Binder swaps against a Roadblock/LC7 protein

The target is a Roadblock/LC7 domain-containing protein from Nitrososphaerota.

Target sequence: MNHQQLIDTIMNNDKNIRFTTICNMVGDIEVTGQSEGIEKFLTTEETKENLESAAQAWLHARKTIAKKIGKGLYTLTAYEKLKRVTVPLEDGFLLLATMDNTCDQTQTIDGILKLVHNHA

Starting minibinder: SSKKKFREALGKILYKEAIETFNYGMKRLKEIAGKLSKKRAKKIDKSIKKLFKLNLSLIKDLLALGDDAPEEEVEDLVIVVKQANEKIKRLVN

The two are predicted to dock like this:
Amino acid sequence: MNHQQLIDTIMNNDKNIRFTTICNMVGDIEVTGQSEGIEKFLTTEETKENLESAAQAWLHARKTIAKKIGKGLYTLTAYEKLKRVTVPLEDGFLLLATMDNTCDQTQTIDGILKLVHNHA
Amino acid sequence: SSKKKFREALGKILYKEAIETFNYGMKRLKEIAGKLSKKRAKKIDKSIKKLFKLNLSLIKDLLALGDDAPEEEVEDLVIVVKQANEKIKRLVN
Repeated sequence: MNHQQLIDTIMNNDKNIRFTTICNMVGDIEVTGQSEGIEKFLTTEETKENLESAAQAWLHARKTIAKKIGKGLYTLTAYEKLKRVTVPLEDGFLLLATMDNTCDQTQTIDGILKLVHNHA
Repeated sequence: SSKKKFREALGKILYKEAIETFNYGMKRLKEIAGKLSKKRAKKIDKSIKKLFKLNLSLIKDLLALGDDAPEEEVEDLVIVVKQANEKIKRLVN
């Protein structure tokens, strides 16, 4: 899977997406995409810590929950200023995207999932 | 079962790699510690130990898989072990 191409496609197909990154399961960033002119809320260090935490939650869920109710598809976390979605990739990486609170989150998430599956 | 024996052999290989990488990381940290602040050296120390503990947990999960577990689950565990080892090396280089 070409991670840079995936990020570029995601960012080009949805203007509501503010920031997209792909990291490995130990929180190391591989690629990042940022919408131009969009305020960056987190520092690079804060982003890495956020990614480490998200990856750890996925590893924990795989160990406990996924064995009983199936493979996790995505997570959504809604904050007062933005929404965050994470998606596990088939090659063992993790995609994180943030989006505006005003977007249709269901439509945006479905779009991300379709693009992830098409690049698989 | 043959799947269980294969996983035991794979687990031994991964454990050896995890131990070797942990020992390398701790040795490298001692070598560069004089060039680091005390706070940064302590943060790297904690990170290496956390990654090693993660590797041990992943290997335990691999050994606990049932015969009906999909092969993708085995591959995913191996990938994360490798990623953790690569991060240990990056932290000290």

All structures and binding outcomes here are computed, not measured.

The first mutant is L54F+Q83Y. Binder L54, in helix 2, rests against target L59, while Q83, in helix 3, touches target N24 and hydrogen-bonds to the M25 backbone. The predicted result is a large impairment of binding. No reliable complex emerges, perhaps because one or both rings are too bulky. The starting design remains the parent sequence, which changes only when a mutant improves on it.

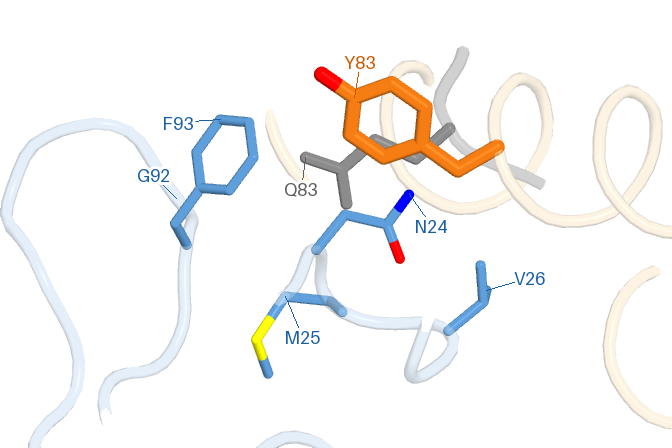
Q83Y near target N24, M25 and V26, with the old side chain gray, the new one orange and target residues blue. The close-ups each come from a single predicted structure, whose polar contacts are dashed; the description keeps to bonds found in a majority of the models.

L54I+L77Y replaces the leucine against target L59 and a helix 3 leucine with no lasting contact. With these swaps, the binder is predicted to bind less avidly. I54 meets target Q56 instead of L59, and Y77 only grazes R62. Branching near the backbone may spoil the hydrophobic fit at 54.

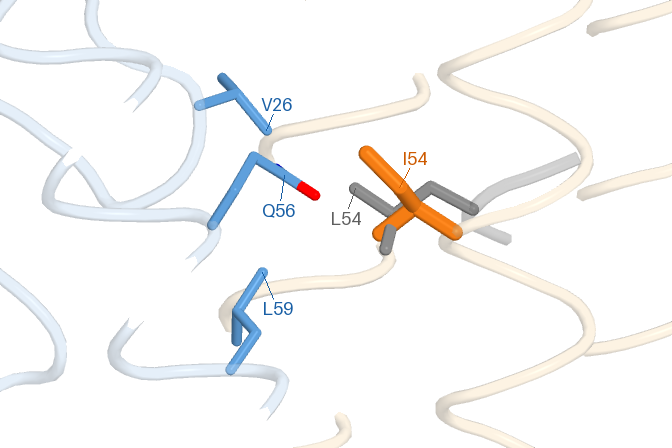
L54I near target V26, Q56 and L59.

In S47K+L77I+R90K, neither S47 in helix 2 nor L77 has a regular partner, while R90 in helix 3 forms a salt bridge with target D28. The predicted direction of binding is upward, and this mutant becomes the parent sequence. K47 bridges to target E52, I77 stays clear, and K90 only brushes D28. Pairing a lysine with the acidic E52 plausibly outweighs the lost bridge, though no swap is tested alone.

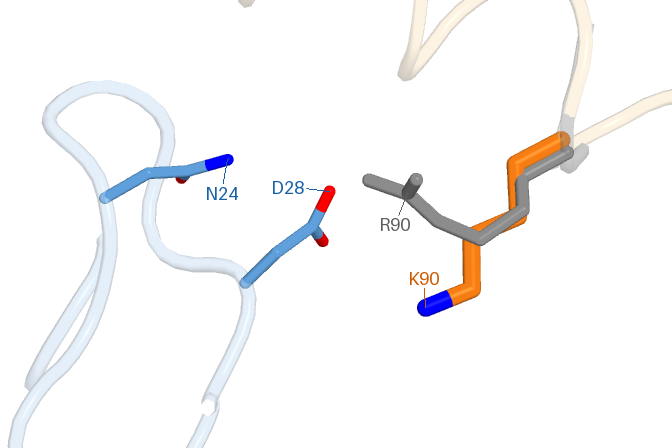
R90K near target N24 and D28.

D61S+E72L+Q83N alters three polar contacts. D61 in helix 2 pairs with target K63, E72 in helix 3 pairs with target K71, and Q83 bonds to the target backbone at M25 and G92. Relative to the parent sequence, the swaps are predicted to strongly disfavor complex formation. The binder finds no dependable placement, possibly because two charge pairs vanish together.

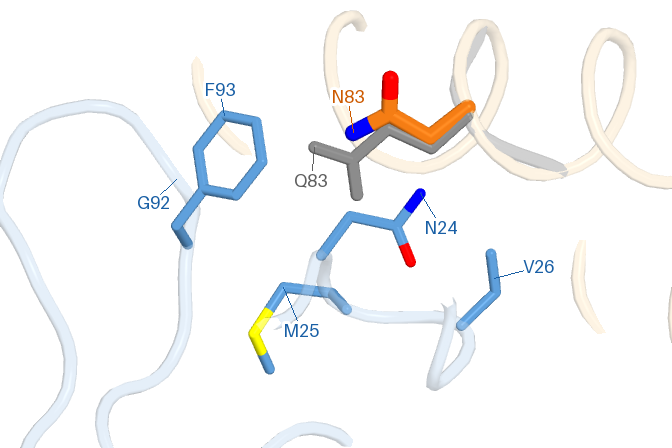
Q83N laid onto the parent's pose, near target N24, M25 and G92.

Next is K43I+D76G+K87R. K43 in helix 2 bridges to target E45 and E49. In helix 3, D76 skims target R62, and K87 bridges to D28 and E52 while bonding to the V26 backbone. The mutant is dropped, with weaker predicted binding. I43 and G76 lose touch with the target, and R87 keeps both bridges but not the backbone bond. That loss could contribute, as could glycine loosening the helix.

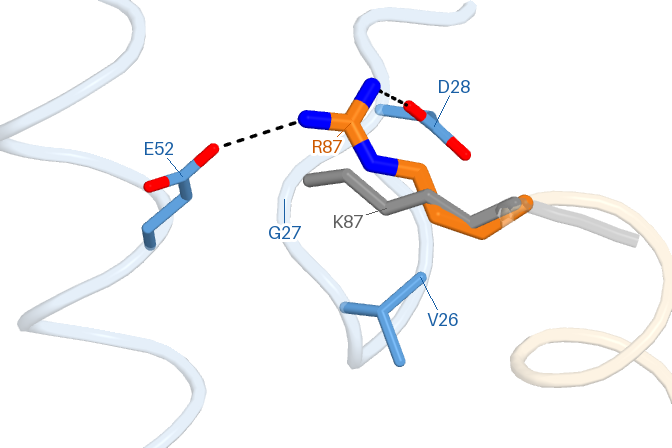
K87R near target V26, D28 and E52.

G11A+D76F changes a helix 1 glycine away from the interface and the aspartate skimming target R62. What follows in the prediction is a large enhancement of binding, making this the parent sequence. F76 nestles against target M25, L59, R62 and G92, and binder E73 gains a salt bridge to R62. The ring probably fills a largely nonpolar patch that suits aspartate poorly. A11 makes no contact but may help by steadying its helix.

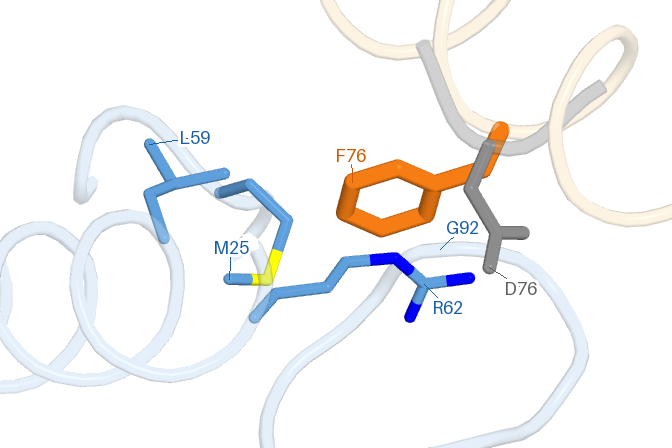
D76F near target M25, L59, R62 and G92.

K43I+F76Q+K87Q removes that ring and the lysines pairing with target E45, E49, D28 and E52. With these swaps, the binder is expected to bind far less avidly. I43 has no partner, Q76 grazes target R62 and E90, and Q87 bonds to N24. The binder shifts, with K50 replacing K47 at target E52. Losing hydrophobic and charged anchors together likely lets it slide.

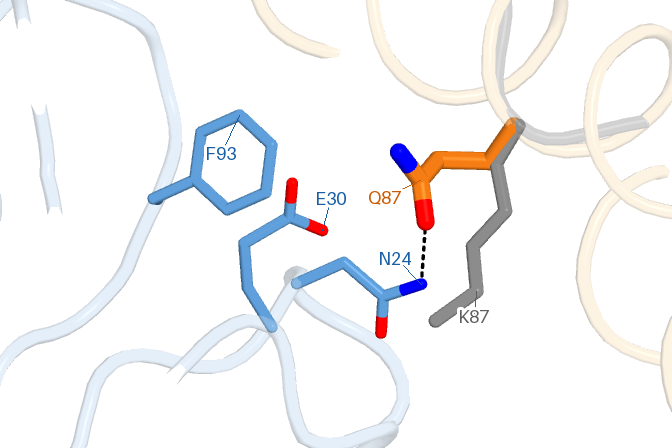
K87Q with the old binder laid onto the new pose, near target N24, E30 and F93.

In K50Y+Q83T, the outgoing helix 2 lysine hydrogen-bonds to target Q56, and the glutamine to the backbone of M25 and G92. Predicted binding moves downward. Y50 leans on Q56 and T83 on N24 and V26, all without those hydrogen bonds. Simple contact seems a poor substitute here.

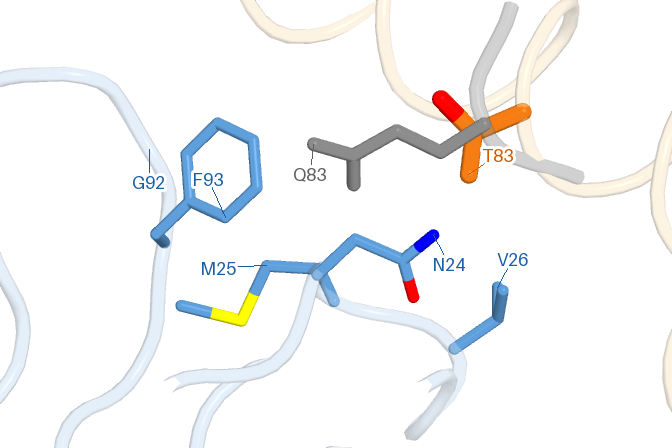
Q83T near target N24, M25, V26 and G92.

D61S+E73I+Q83I replaces the acids paired with target K63 and R62, plus the backbone-bonding glutamine. Against the parent sequence, complex formation is predicted to be heavily disfavored. No trustworthy arrangement appears. Two basic target residues lose their partners, and isoleucine's side chain cannot hydrogen-bond, so several causes are possible.

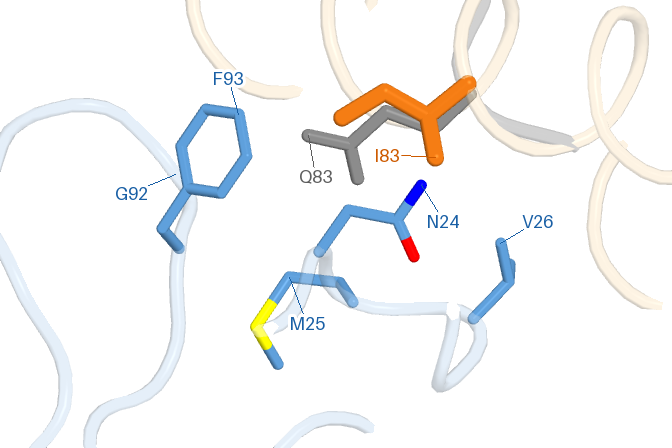
Q83I laid onto the parent's pose, near target N24, M25 and G92.

S57E+E73W+Q83L changes a helix 2 serine that hydrogen-bonds to target K63, along with E73 at target R62 and Q83 at the target backbone. This mutant is dropped, with much weaker predicted binding. E57 and W73 only brush target H60 and R62, respectively, and L83 lies against N24 and V26. Binder V80 also leaves target M25. The lost polar links probably outweigh a new bridge from K47 to target E45.

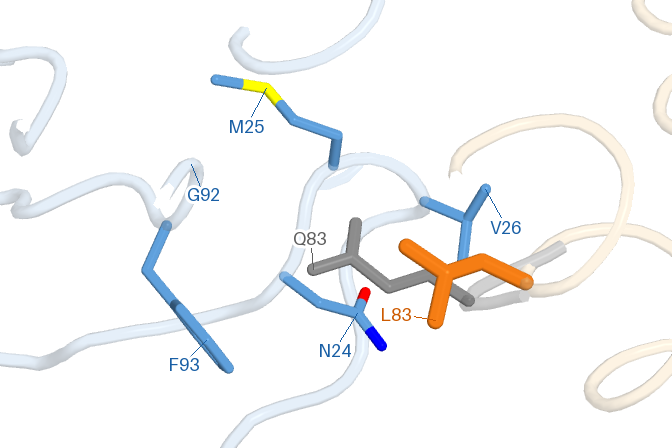
Q83L near target N24, M25, V26 and G92.

E73Y+V80I alters the partner of target R62 and a helix 3 valine seated against target M25 and L59. A large impairment of binding is predicted. I80 keeps both neighbors, while Y73 turns to target A66 and bonds to its backbone. Across helix 2, links to target E49, E52 and Q56 break, suggesting that added bulk or the lost charge unsettles the fit.

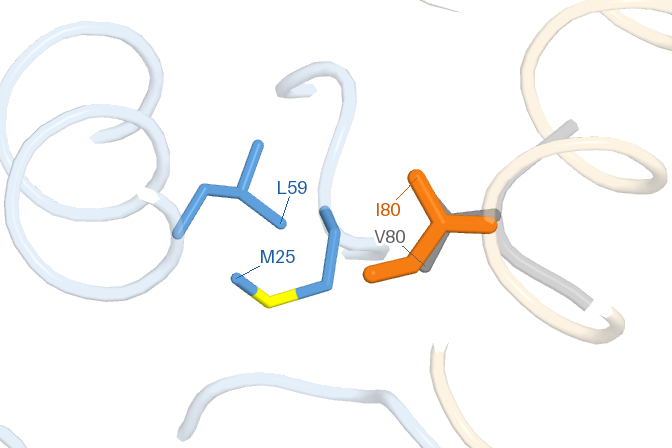
V80I near target M25 and L59.

T21S+E71K+E86R changes one helix 1 and two helix 3 residues, none in regular contact with the target. The binder is expected to bind much as before, and the parent sequence stays. Only R86 reaches the target, grazing N24, which is apparently too little to matter.

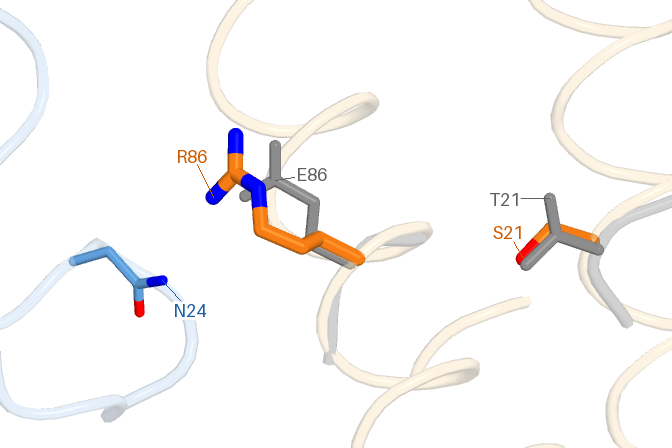
E86R and T21S, with target N24.

K50T+Q83N again replaces the hydrogen-bond partners of target Q56 and the M25 and G92 backbone. Predicted binding moves neither way, so the swaps are not kept. The binder shifts: T50 meets target V26, N83 bonds to the D91 backbone and touches F93, and L54 settles against M25 and V26. These contacts seem to offset the lost salt bridges of K43 and K47.

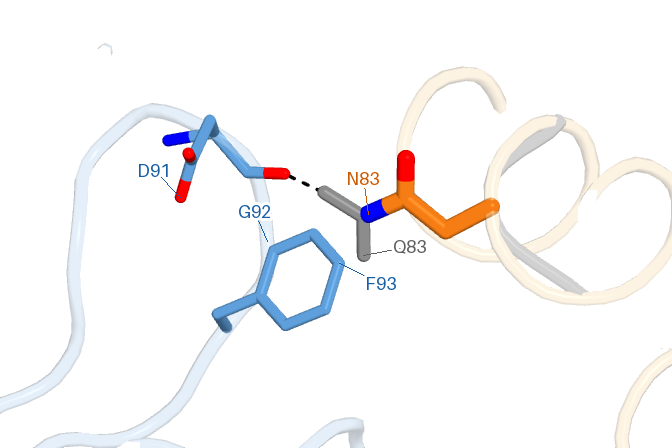
Q83N with the old binder laid onto the new pose, near target D91, G92 and F93.

K47Y+K90N replaces the lysine bridging to target E52 and the one brushing D28. Relative to the parent sequence, the model disfavors this complex. Y47 hydrogen-bonds to E52, N90 has no partner, and links to target E49 and Q56 disappear. Removing positive charge beside an acidic surface is a plausible cause.

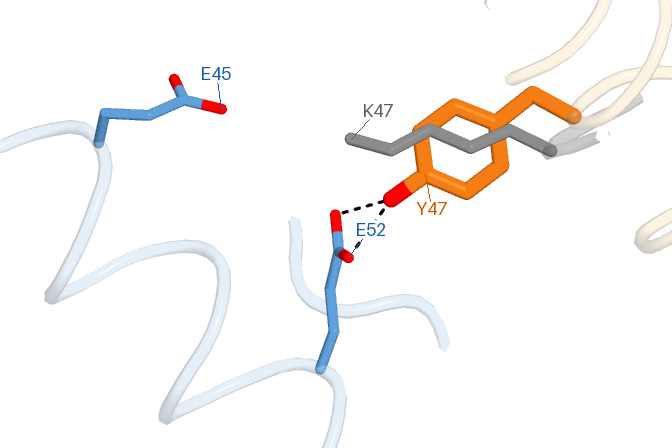
K47Y near target E45 and E52.

In D61E+A84L, the aspartate pairs with target K63 and the helix 3 alanine just reaches V26. The mutant is dropped, with far poorer predicted binding. E61 switches to target R62, and L84 presses on V26. Binder K90 gains a bridge to D28, but L51 loses V26 and K43 loses both bridges. The longer side chains may push helix 2 out of place.

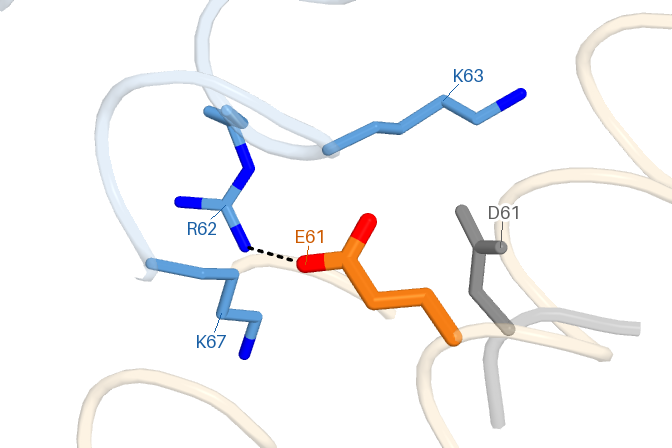
D61E near target R62, K63 and K67.

K12P+G66T changes a helix 1 lysine and a loop glycine, both off the interface. No net effect on binding is predicted, and neither is kept. The new residues also stay clear of the target, though proline could still strain the helix.

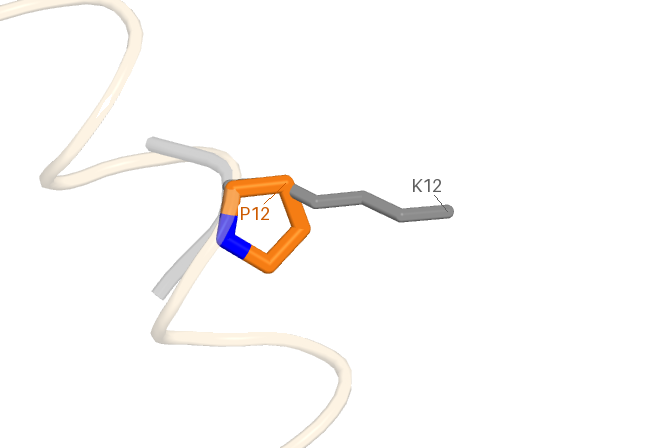
K12P, with no target residue close enough to draw.

Q83S+K90N shortens the glutamine bonded to the target backbone and the lysine brushing target D28. The binder is predicted to bind less avidly. N90 still brushes D28, and S83 touches N24 but appears too short to bond with M25 and G92.

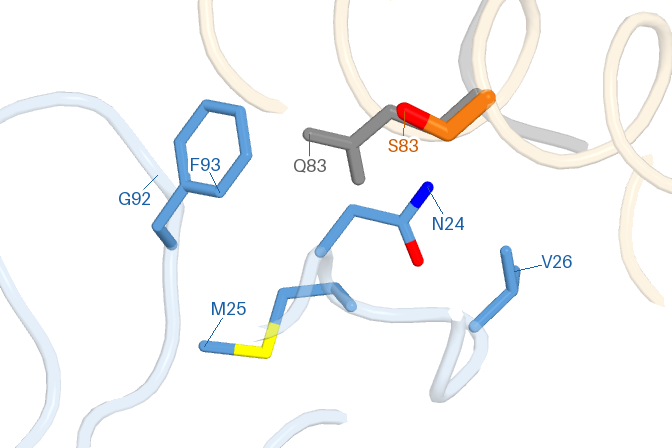
Q83S near target N24, M25 and G92.

K50L+F76L+K87D changes the partner of target Q56, the ring against M25 and L59, and the lysine between D28 and E52. Predicted binding goes sharply downward. The binder docks differently, with L50 on target Q56 and L59, L76 on E90, and D87 at N24 and M25. Aspartate is likely repelled from the acidic site, and leucine may not fill the ring's place.

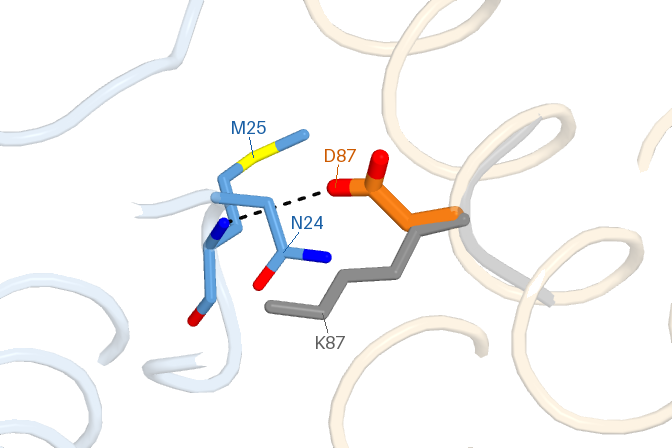
K87D with the old binder laid onto the new pose, near target N24 and M25.

K43L+E72D replaces the lysine bridging to target E45 and E49 and a glutamate now grazing target R62. Predicted complex formation is essentially unaffected, so the parent sequence stands. L43 loses both bridges, while D72 pairs with target K71. Either the K43 bridges matter little or the new pair compensates.

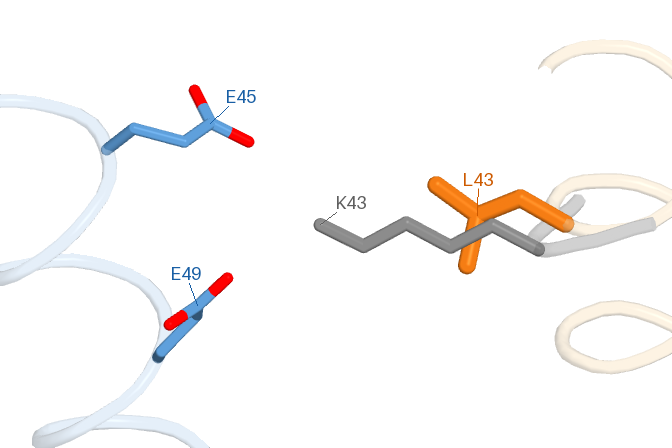
K43L near target E45 and E49.

The best design overall carries G11A+S47K+D76F+L77I+R90K. It has a confidently modelled interface and is predicted to bind far better than the start.

Final sequence: SSKKKFREALAKILYKEAIETFNYGMKRLKEIAGKLSKKRAKKIDKKIKKLFKLNLSLIKDLLALGDDAPEEEVEFIVIVVKQANEKIKKLVN

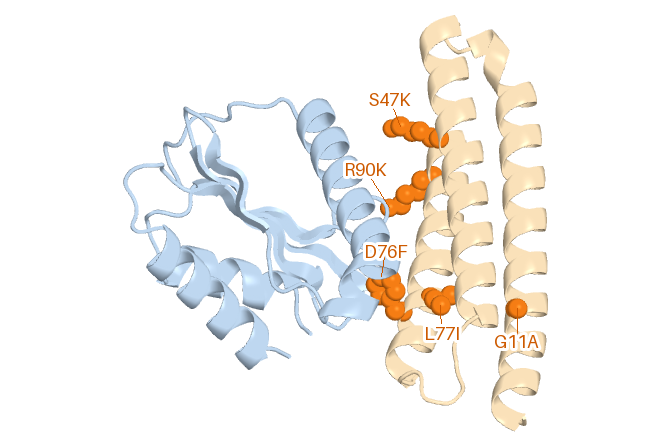
The final complex, with the target pale blue, the binder pale orange and side chains that differ from the start as orange spheres.

The predictions favor a hydrophobic center on binder helices 2 and 3: phenylalanine at 76 and valine at 80 against target M25 and L59, with leucines at 51 and 54 against V26 and L59. Around it, they favor matching charges. Lysines at 47 and 87 meet target E52 and D28, while aspartate at 61 and glutamate at 73 meet K63 and R62. Hydrogen bonds complete the fit, from glutamine at 83 to the target's M25 and G92 backbone, lysine at 50 to Q56, and serine at 57 to K63. The lysine at 43 appears more negotiable.

Designs fare worse in the predictions when they give up the ring at 76, the lysine at 87 or the acids at 61 and 73, or add bulk at 54, 80 or 84. Replacing Q83 never brings a gain, and breaks even only in a shifted complex. Because every mutant combines swaps, each single-position preference remains an inference.